The target is histidinol-phosphatase from Bacillota.

Target sequence: MTTEHFDLANPVTKVDDIPDYEMYSQTINSLNKRFGNRVLKGIKIGYIASEKDRIIDYLADKDYDLKILSVHHNGQFDYLDDEVKDMDPAIVIPQYFAQLSEALVVIEADVFAHFDYGFRVFGLSVAEFKQYEA

Starting binder sequence: SEEERRRLLRFTFLSEFASEILMDIRNIDSLEEITEIIIDRFAPALEEVGDDEEERNEIEIAKYALLRLARQVIELRRRQ

Modelled complex:
């Protein structure tokens, strides 16, 4: 399986990553036909609420075998930026889980990747993690 | 180092394991059922880890994160 990347409003790159589905699909179809292969078509979707409708509209007429959903950023920062470790986990972690829960409700995905992306940087114990539930 | 590599592999497998459970339960509308599923799926891993407190801590965090996320998803769906 090979995957395309769909990532909008990235605050680090400042560039939208939008796949060329037609070229990707035609290339894989051609190679599968020529070599008798069964390479699957995949996409990695970075969810961001401000671009929800664009993501839904893009996916509506595409034929992916596997959709991988993740949350990398909130439009203001990437959750793995070095500066995040100095932020207040009581603010960042609830924000991450709110974004993640929305992504799961809005996007019908087959796989979710990096579910700990928004709290990995803090290096928490179980006791500390439970403190930030509220 | 070999220790750092082993930790990275362990972390990757745990993240994938938790993500698979999440996708299996994503359409269940009963927090009681989801809780039972999550607890049951993590039980072998918690028993196998033995005395490694660091690895146990990682597994427990993943379990609690899933329980939290499942509750939030149910709540969000009920408000829509």
């Amino acid at each position: 399986m090979t995957t395309e990347h769909f990532d909008l409003a990235n605050p680090v790159t400042k560039v939208d990553d939008i796949p060329d589905y037609e070229m990707y699909s035609q290339t894989i179809n051609s190679l599968n036909k020529r070599f008798g292969n069964r390479v699957l078509k995949g996409i990695k979707i970075g969810y961001i609420a401000s671009e929800k409708d664009r993501i839904i509209d893009y996916l509506a007429d595409k034929d992916y075998d596997l959709k991988i959903l993740s949350v990398h950023h909130n439009g203001q920062f990437d959750y793995l930026d070095d500066e995040v470790k100095d932020m207040d986990p009581a603010i960042v972690i609830p924000q991450y889980f709110a974004q993640l829960s929305e992504a799961l409700v809005v996007i019908e995905a087959d796989v979710f990747a990096h579910f700990d992306y928004g709290f990995r940087v803090f290096g928490l114990s179980v006791a500390e993690f439970k403190q930030y539930e509220a | 180092s070999e220790e750092e590599r082993r930790r990275l592999l362990r972390f990757t497998f745990l993240s994938e394991f938790a993500s698979e459970i999440l996708m299996d339960i994503r359409n269940i509308d009963s927090l009681e059922e989801i809780t039972e599923i999550i607890i049951d799926r993590f039980a072998p891993a918690l028993e196998e880890v033995g005395d490694d407190e660091e690895e146990r801590n990682e597994i427990e965090i993943a379990k609690y994160a899933l329980l939290r996320l499942a509750r939030q998803v149910i709540e969000l769906r009920r408000r829509q």

Every structure and binding effect described here comes from computation, not from measurement.

Q: In the binder's first helix, Phe11 rests against the target's Asp116 and Arg120. In its third, Arg68 touches the target's Phe97 and hydrogen-bonds to the backbone of Tyr132 and Glu133. With F11M and R68K, would the predicted complex be more or less stable?

A: About equally stable, so the starting design remains the incumbent. Met11 only grazes Asp116, but Lys68 keeps Phe97 and the Glu133 bond, perhaps preserving enough of arginine's role.

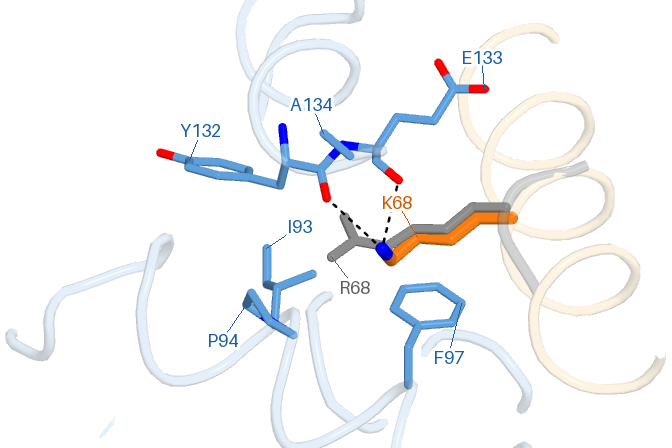
R68K near the target's Phe97, Tyr132 and Glu133, with the old side chain gray, the new one orange and target residues blue. Only one of the repeated predictions is pictured each time, with dashes for its possible hydrogen bonds; the text goes by what most predictions agree on, which may be fewer bonds.

Q: In helix 3, Asn57 hydrogen-bonds to the target's backbone at Leu124 and Val126, while Tyr64 lies against the target's Val126, Phe129 and Lys130, bonding to the lysine. Is N57R with Y64M a predicted improvement or a liability?

A: Neither; it's neutral, and the incumbent stays. Arg57 retains the Leu124 bond. Met64 loses its hydrogen bond but covers the same three residues, suggesting that nonpolar bulk matters more here.

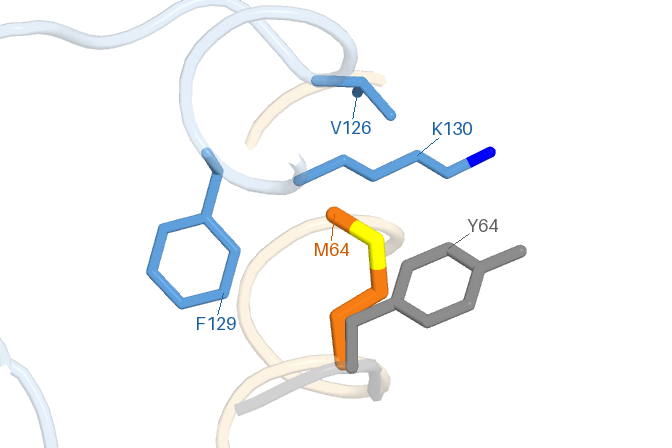
Y64M beside the target's Val126, Phe129 and Lys130.

Q: Ala18, in helix 1, touches the target's Phe115, and Arg68 meets its Phe97, Tyr132 and Glu133. Is the A18Q, R68W variant predicted to hold on more tightly?

A: Seemingly yes, and it becomes the incumbent. Gln18 still touches Phe115. Trp68 gives up the backbone bonds and spreads across the target's Ile93, Pro94, Phe97, Phe129, Tyr132 and Glu133, while the binder's Tyr64 switches its hydrogen bond to Glu133. A broad ring on this largely hydrophobic patch is the likeliest explanation, though neither mutation is tested alone.

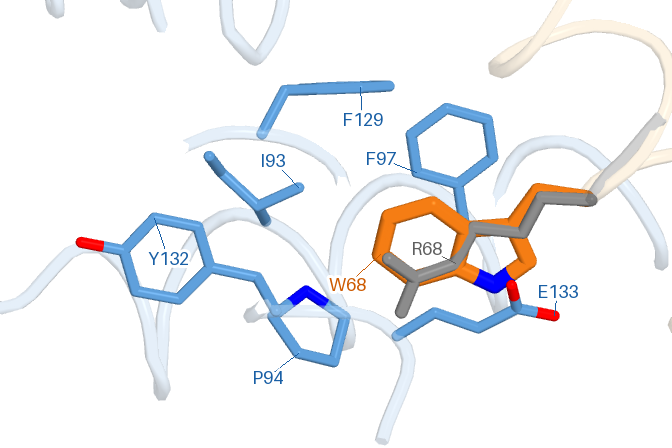
R68W among the target's Ile93, Pro94, Phe97, Phe129, Tyr132 and Glu133.

Q: In helix 3, Ile61 nestles against the target's Phe119, Ser125, Val126 and Phe129, and Leu66 against its Phe115. For I61F with L66M, which way does predicted binding move?

A: Downward, so both are discarded. Met66 keeps Phe115 and Phe61 adds Leu124, but the binder's Asn57 loses its hold on Leu124 and Ser125. The larger ring may crowd its neighbor off that target loop.

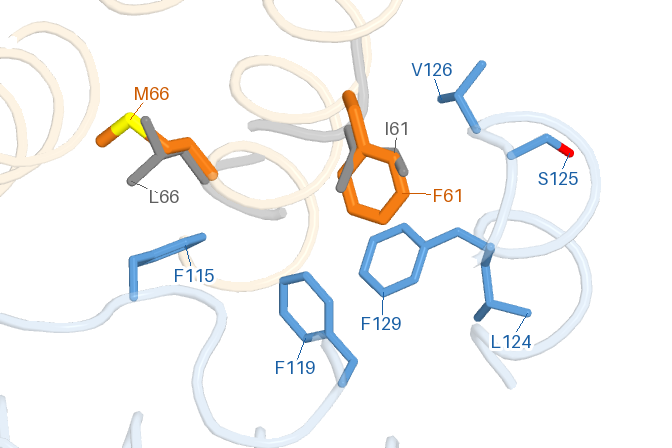
I61F and L66M near the target's Phe115, Phe119, Leu124 and Phe129.

Q: Tyr64 now contacts the target's Phe129, Lys130 and Glu133, and Gln72, two turns along, hydrogen-bonds to the target's Ser101. Would Y64D and Q72M make the modelled complex more or less stable?

A: Less stable; the incumbent stands. Asp64 forms a salt bridge with Lys130, and Met72 touches the target's Phe97 and Ala98. Those gains apparently cannot repay the loss of an aromatic ring and two hydrogen bonds.

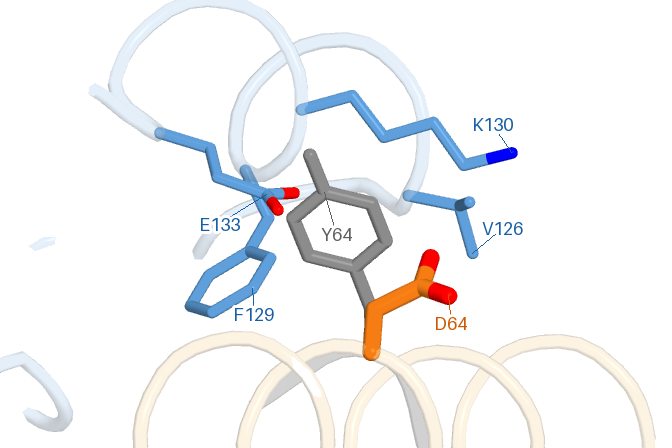
Y64D beside the target's Phe129, Lys130 and Glu133.

Q: Leu69, in helix 3, sits against the target's Leu100, Ser101, Leu104 and Phe115, and Tyr64 against its Phe129, Lys130 and Glu133. Do Y64S and L69N help or hurt predicted binding?

A: They're a severe liability and are dropped. No reliable binding arrangement emerges, so there are no new contacts to read. Putting small polar groups on two greasy surfaces plausibly removes too much hydrophobic packing.

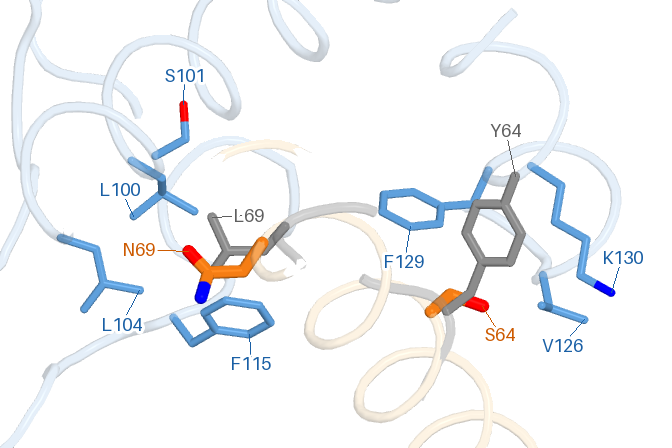
L69N and Y64S overlaid on the incumbent's pose, near the target's Leu100, Leu104, Phe115 and Phe129.

Q: Next to Tyr64 and its contacts around the target's Phe129, Ala65 faces four target rings: Phe97, Phe115, Phe119 and Phe129. Does the Y64A, A65E variant have a tighter predicted grip?

A: Seemingly not; its grip loosens sharply, and the incumbent stays. The variant finds no dependable placement. Burying glutamate's charge among phenylalanines is probably costly, and losing the tyrosine may compound that.

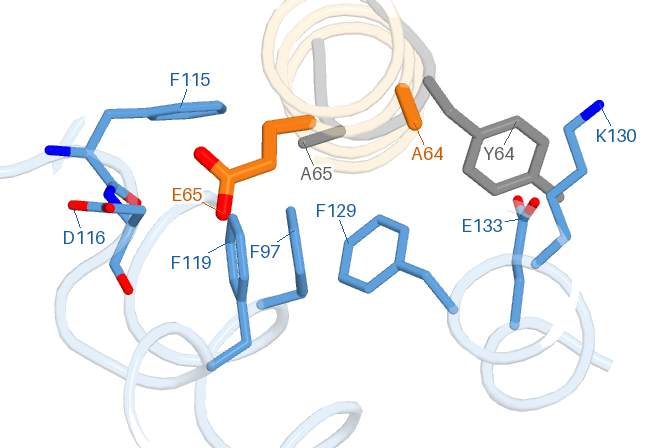
A65E and Y64A overlaid on the incumbent's pose, near the target's Phe97, Phe115, Phe119 and Phe129.

Q: Ala65 faces that phenylalanine cluster, and Trp68 spans the target's patch from Ile93 to Glu133. What direction does predicted binding take with A65G and W68R?

A: Downward, and the pair is set aside. Gly65 only brushes the rings. Arg68 reaches Phe97, Glu133 and the Tyr132 backbone but leaves Ile93, Pro94 and Phe129. That fits a preference for tryptophan, although glycine could share the blame.

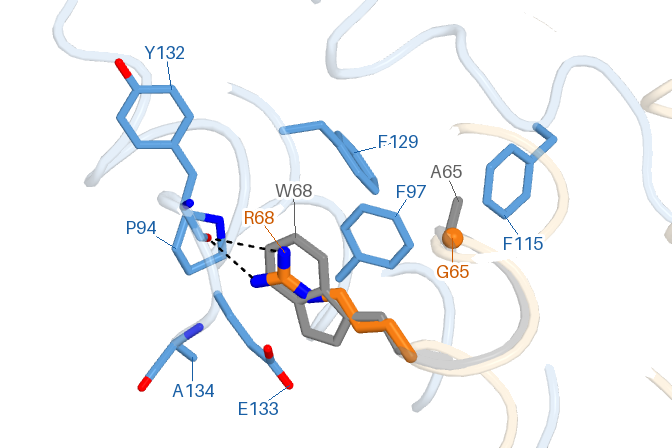
W68R and A65G near the target's Pro94, Phe97, Phe115, Phe129 and Glu133.

Q: Gln18 touches the target's Phe115, and Tyr64 hydrogen-bonds to its Glu133. If Q18I and Y64E went in, would the computed complex be more or less stable?

A: Less stable, leaving the incumbent in place. Ile18 keeps Phe115. Glu64 still meets the target's Phe129 and Lys130 but brings a negative charge close to Glu133, so repulsion probably replaces a favorable bond.

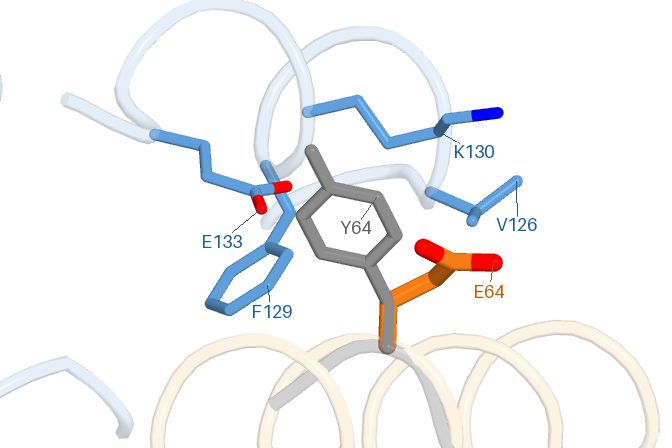
Y64E beside the target's Phe129, Lys130 and Glu133.

Q: Late in helix 3, Arg71 forms a salt bridge with the target's Glu133, and Leu76 leans on its Ser101 and Val105. Is R71N with L76M expected to improve binding, or is it a liability?

A: It's a liability and isn't kept. Met76 holds both contacts and adds the target's Glu102, whereas the short, uncharged Asn71 has no lasting partner. The missing salt bridge is the more obvious suspect.

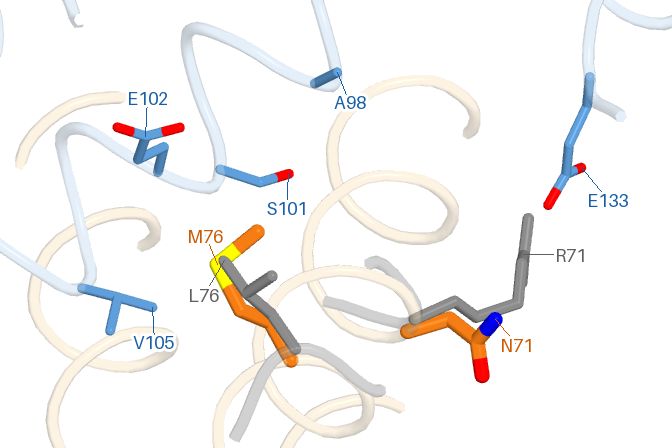
L76M and R71N near the target's Ser101, Glu102, Val105 and Glu133.

Q: Ile25, in helix 1, touches the target's Leu104, and Leu76 its Ser101 and Val105. Is the I25V, L76E variant modelled as holding on more tightly?

A: Seemingly not; its grip loosens, so the incumbent remains. The shorter Val25 falls out of regular contact, and Glu76 keeps only Val105. Both mutations likely thin the hydrophobic cover on this target helix.

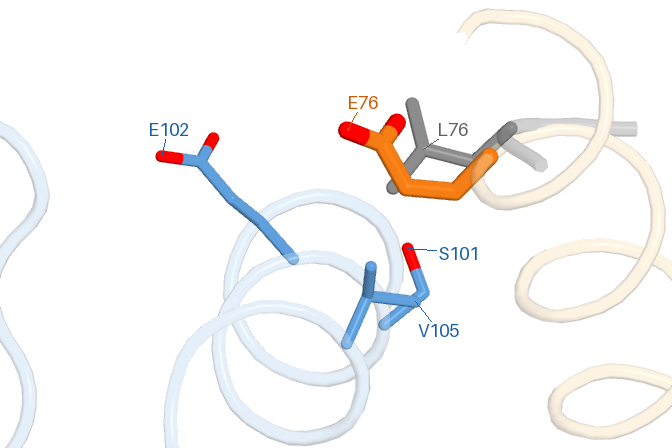
L76E beside the target's Ser101, Glu102 and Val105.

Q: Asn57 bonds to the target's backbone at Leu124 and Val126, and Leu69 fits among its Leu100, Ser101, Leu104 and Phe115. Which way do N57H and L69S send predicted binding?

A: Steeply downward, and both are discarded. The complex cannot be modelled with confidence. Arginine was tolerated at 57, so suspicion falls mainly on another small polar residue at 69, without clearing histidine.

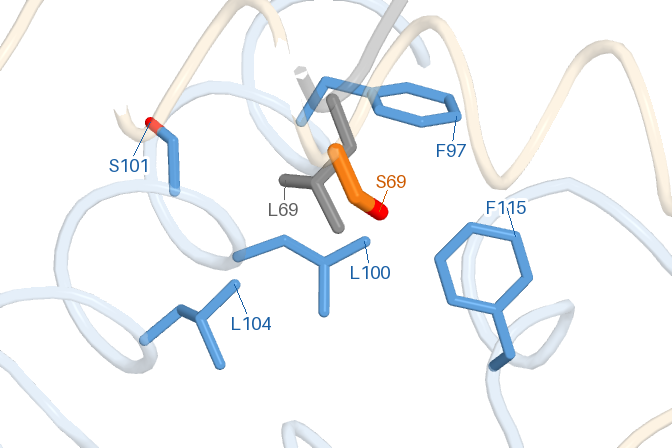
L69S overlaid on the incumbent's pose, near the target's Leu100, Leu104 and Phe115.

Q: Asn57 makes its two backbone bonds early in helix 3, and Leu76 meets the target's Ser101 and Val105 near the far end. Would N57F and L76W leave the predicted complex more or less stable?

A: Less stable, so the incumbent holds. Phe57 touches the target's Ser125 and Val126, but its ring cannot replace those hydrogen bonds. Trp76 retains only Val105, and the binder's Gln72 loses its Ser101 bond. Extra bulk seems a poor trade for these interactions.

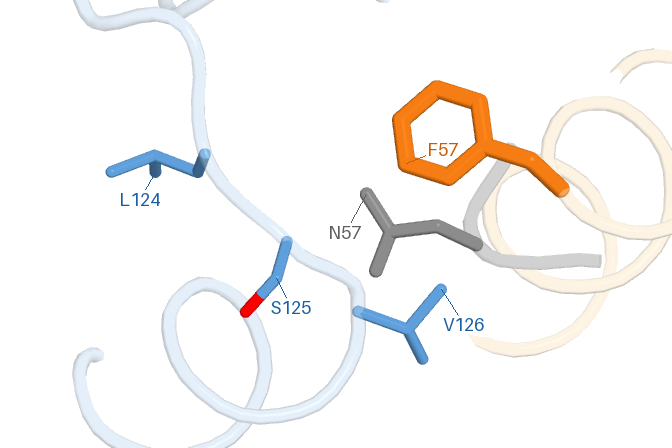
N57F beside the target's Leu124, Ser125 and Val126.

Q: Leu22, in helix 1, contacts the target's Leu104 and Phe112, while Ala65 faces its four phenylalanines. Is L22M with A65G a predicted improvement or a liability?

A: It improves predicted binding, giving a new incumbent. Met22 keeps both contacts and extends to the target's Leu100 and Phe115, while Gly65 again only skims the rings. Methionine's flexible reach probably fills the site better, though glycine's share is unresolved. Its presence here also points to W68R as the cause of the earlier decline.

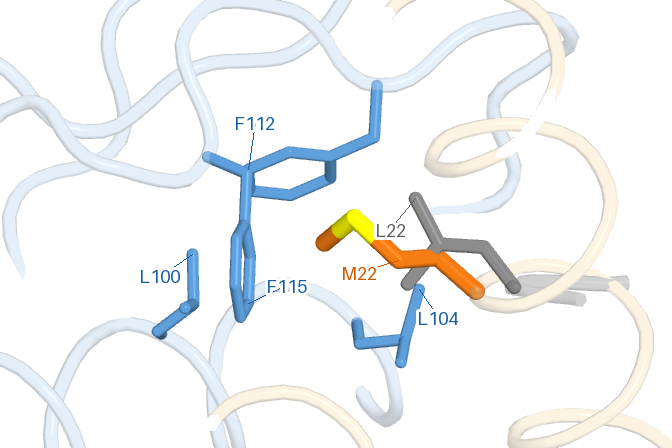
L22M among the target's Leu100, Leu104, Phe112 and Phe115.

Q: Leu69 now touches the target's Leu100, Ser101 and Leu104, and Leu76 just Ser101. Is the L69I, L76E variant expected to grip more tightly?

A: Seemingly not; its grip loosens greatly, and it is dropped. Ile69 keeps Leu100 but trades Ser101 and Leu104 for the target's Phe97 and Phe115, and Glu76 makes no consistent contact. L76E featured in a milder decline earlier, hinting that leucine's shape matters at 69 as well as its hydrophobicity.

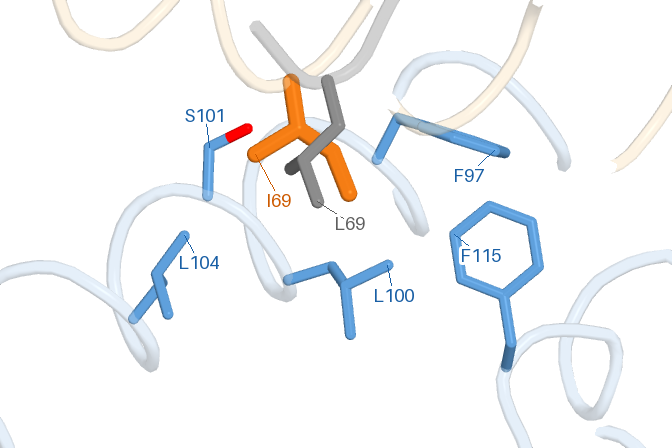
L69I among the target's Phe97, Leu100, Leu104 and Phe115.

Q: Met23, in helix 1, lightly brushes the target's Leu104, Ala109, Asp110 and Phe112, and Arg71 pairs with its Glu133. For M23I with R71I, which way does predicted binding go?

A: Far downward; the incumbent is unchanged. No trustworthy arrangement appears. Losing the salt bridge may contribute, but the contacts don't explain a drop this large.

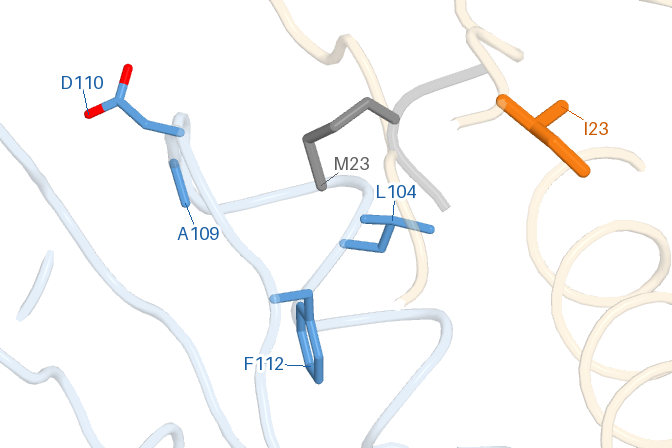
M23I overlaid on the incumbent's pose, near the target's Leu104, Ala109, Asp110 and Phe112.

Q: Ile25 touches the target's Leu104. Its neighbor Arg26 hydrogen-bonds to that residue's backbone and lies against the target's Glu108. Would I25F and R26N make the modelled complex more or less stable?

A: Less stable, and neither is kept. Phe25 maintains the Leu104 contact, but Asn26 merely grazes the target's Ala109, and the binder's Ser19 loses its bond to the Phe112 backbone. Asparagine may be too short to anchor this part of helix 1.

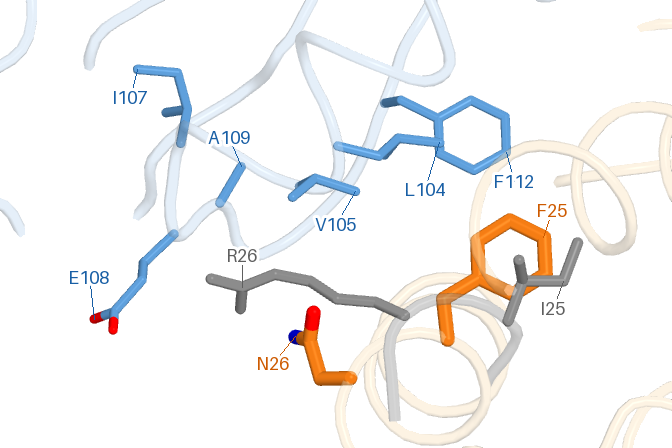
R26N and I25F near the target's Leu104, Glu108, Ala109 and Phe112.

The best design overall carries A18Q, L22M, A65G and R68W, and is predicted to bind far better than the start.

Its sequence: SEEERRRLLRFTFLSEFQSEIMMDIRNIDSLEEITEIIIDRFAPALEEVGDDEEERNEIEIAKYGLLWLARQVIELRRRQ

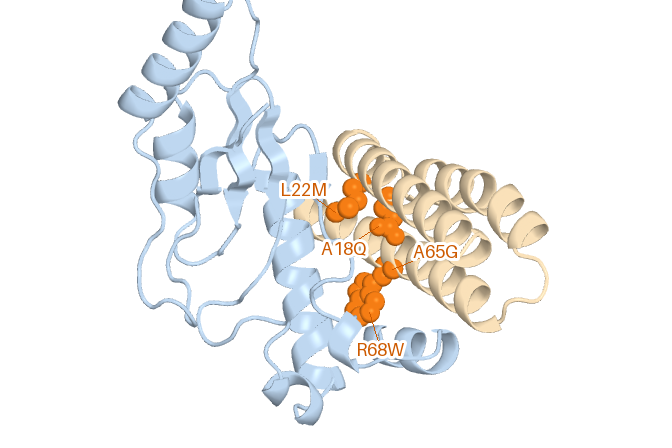
The final complex, with the target pale blue, the binder pale orange and side chains that differ from the start as orange spheres.

So what does this target want? Since mutations came in pairs, single-position preferences are inferences, but the predictions favor well-fitted hydrophobic side chains on binder helices 1 and 3. That means tryptophan at 68 over the target's Ile93, Phe97 and Phe129, methionine at 22 reaching its Leu100 and Phe115, leucine at 69 against its Leu104, and isoleucine at 61. Position 65 suits glycine or alanine, and 64 suits a large uncharged residue such as tyrosine.

Around that core, the predictions favor keeping the binder's polar anchors: Ser19, Arg26 and Asn57 bonding to target backbone, and Arg71 pairing with the target's Glu133. They disfavor acidic residues at 64, 65 and 76, small polar residues or isoleucine at 69, and large rings at 57, 61 and 76, even where a mutation adds a new contact.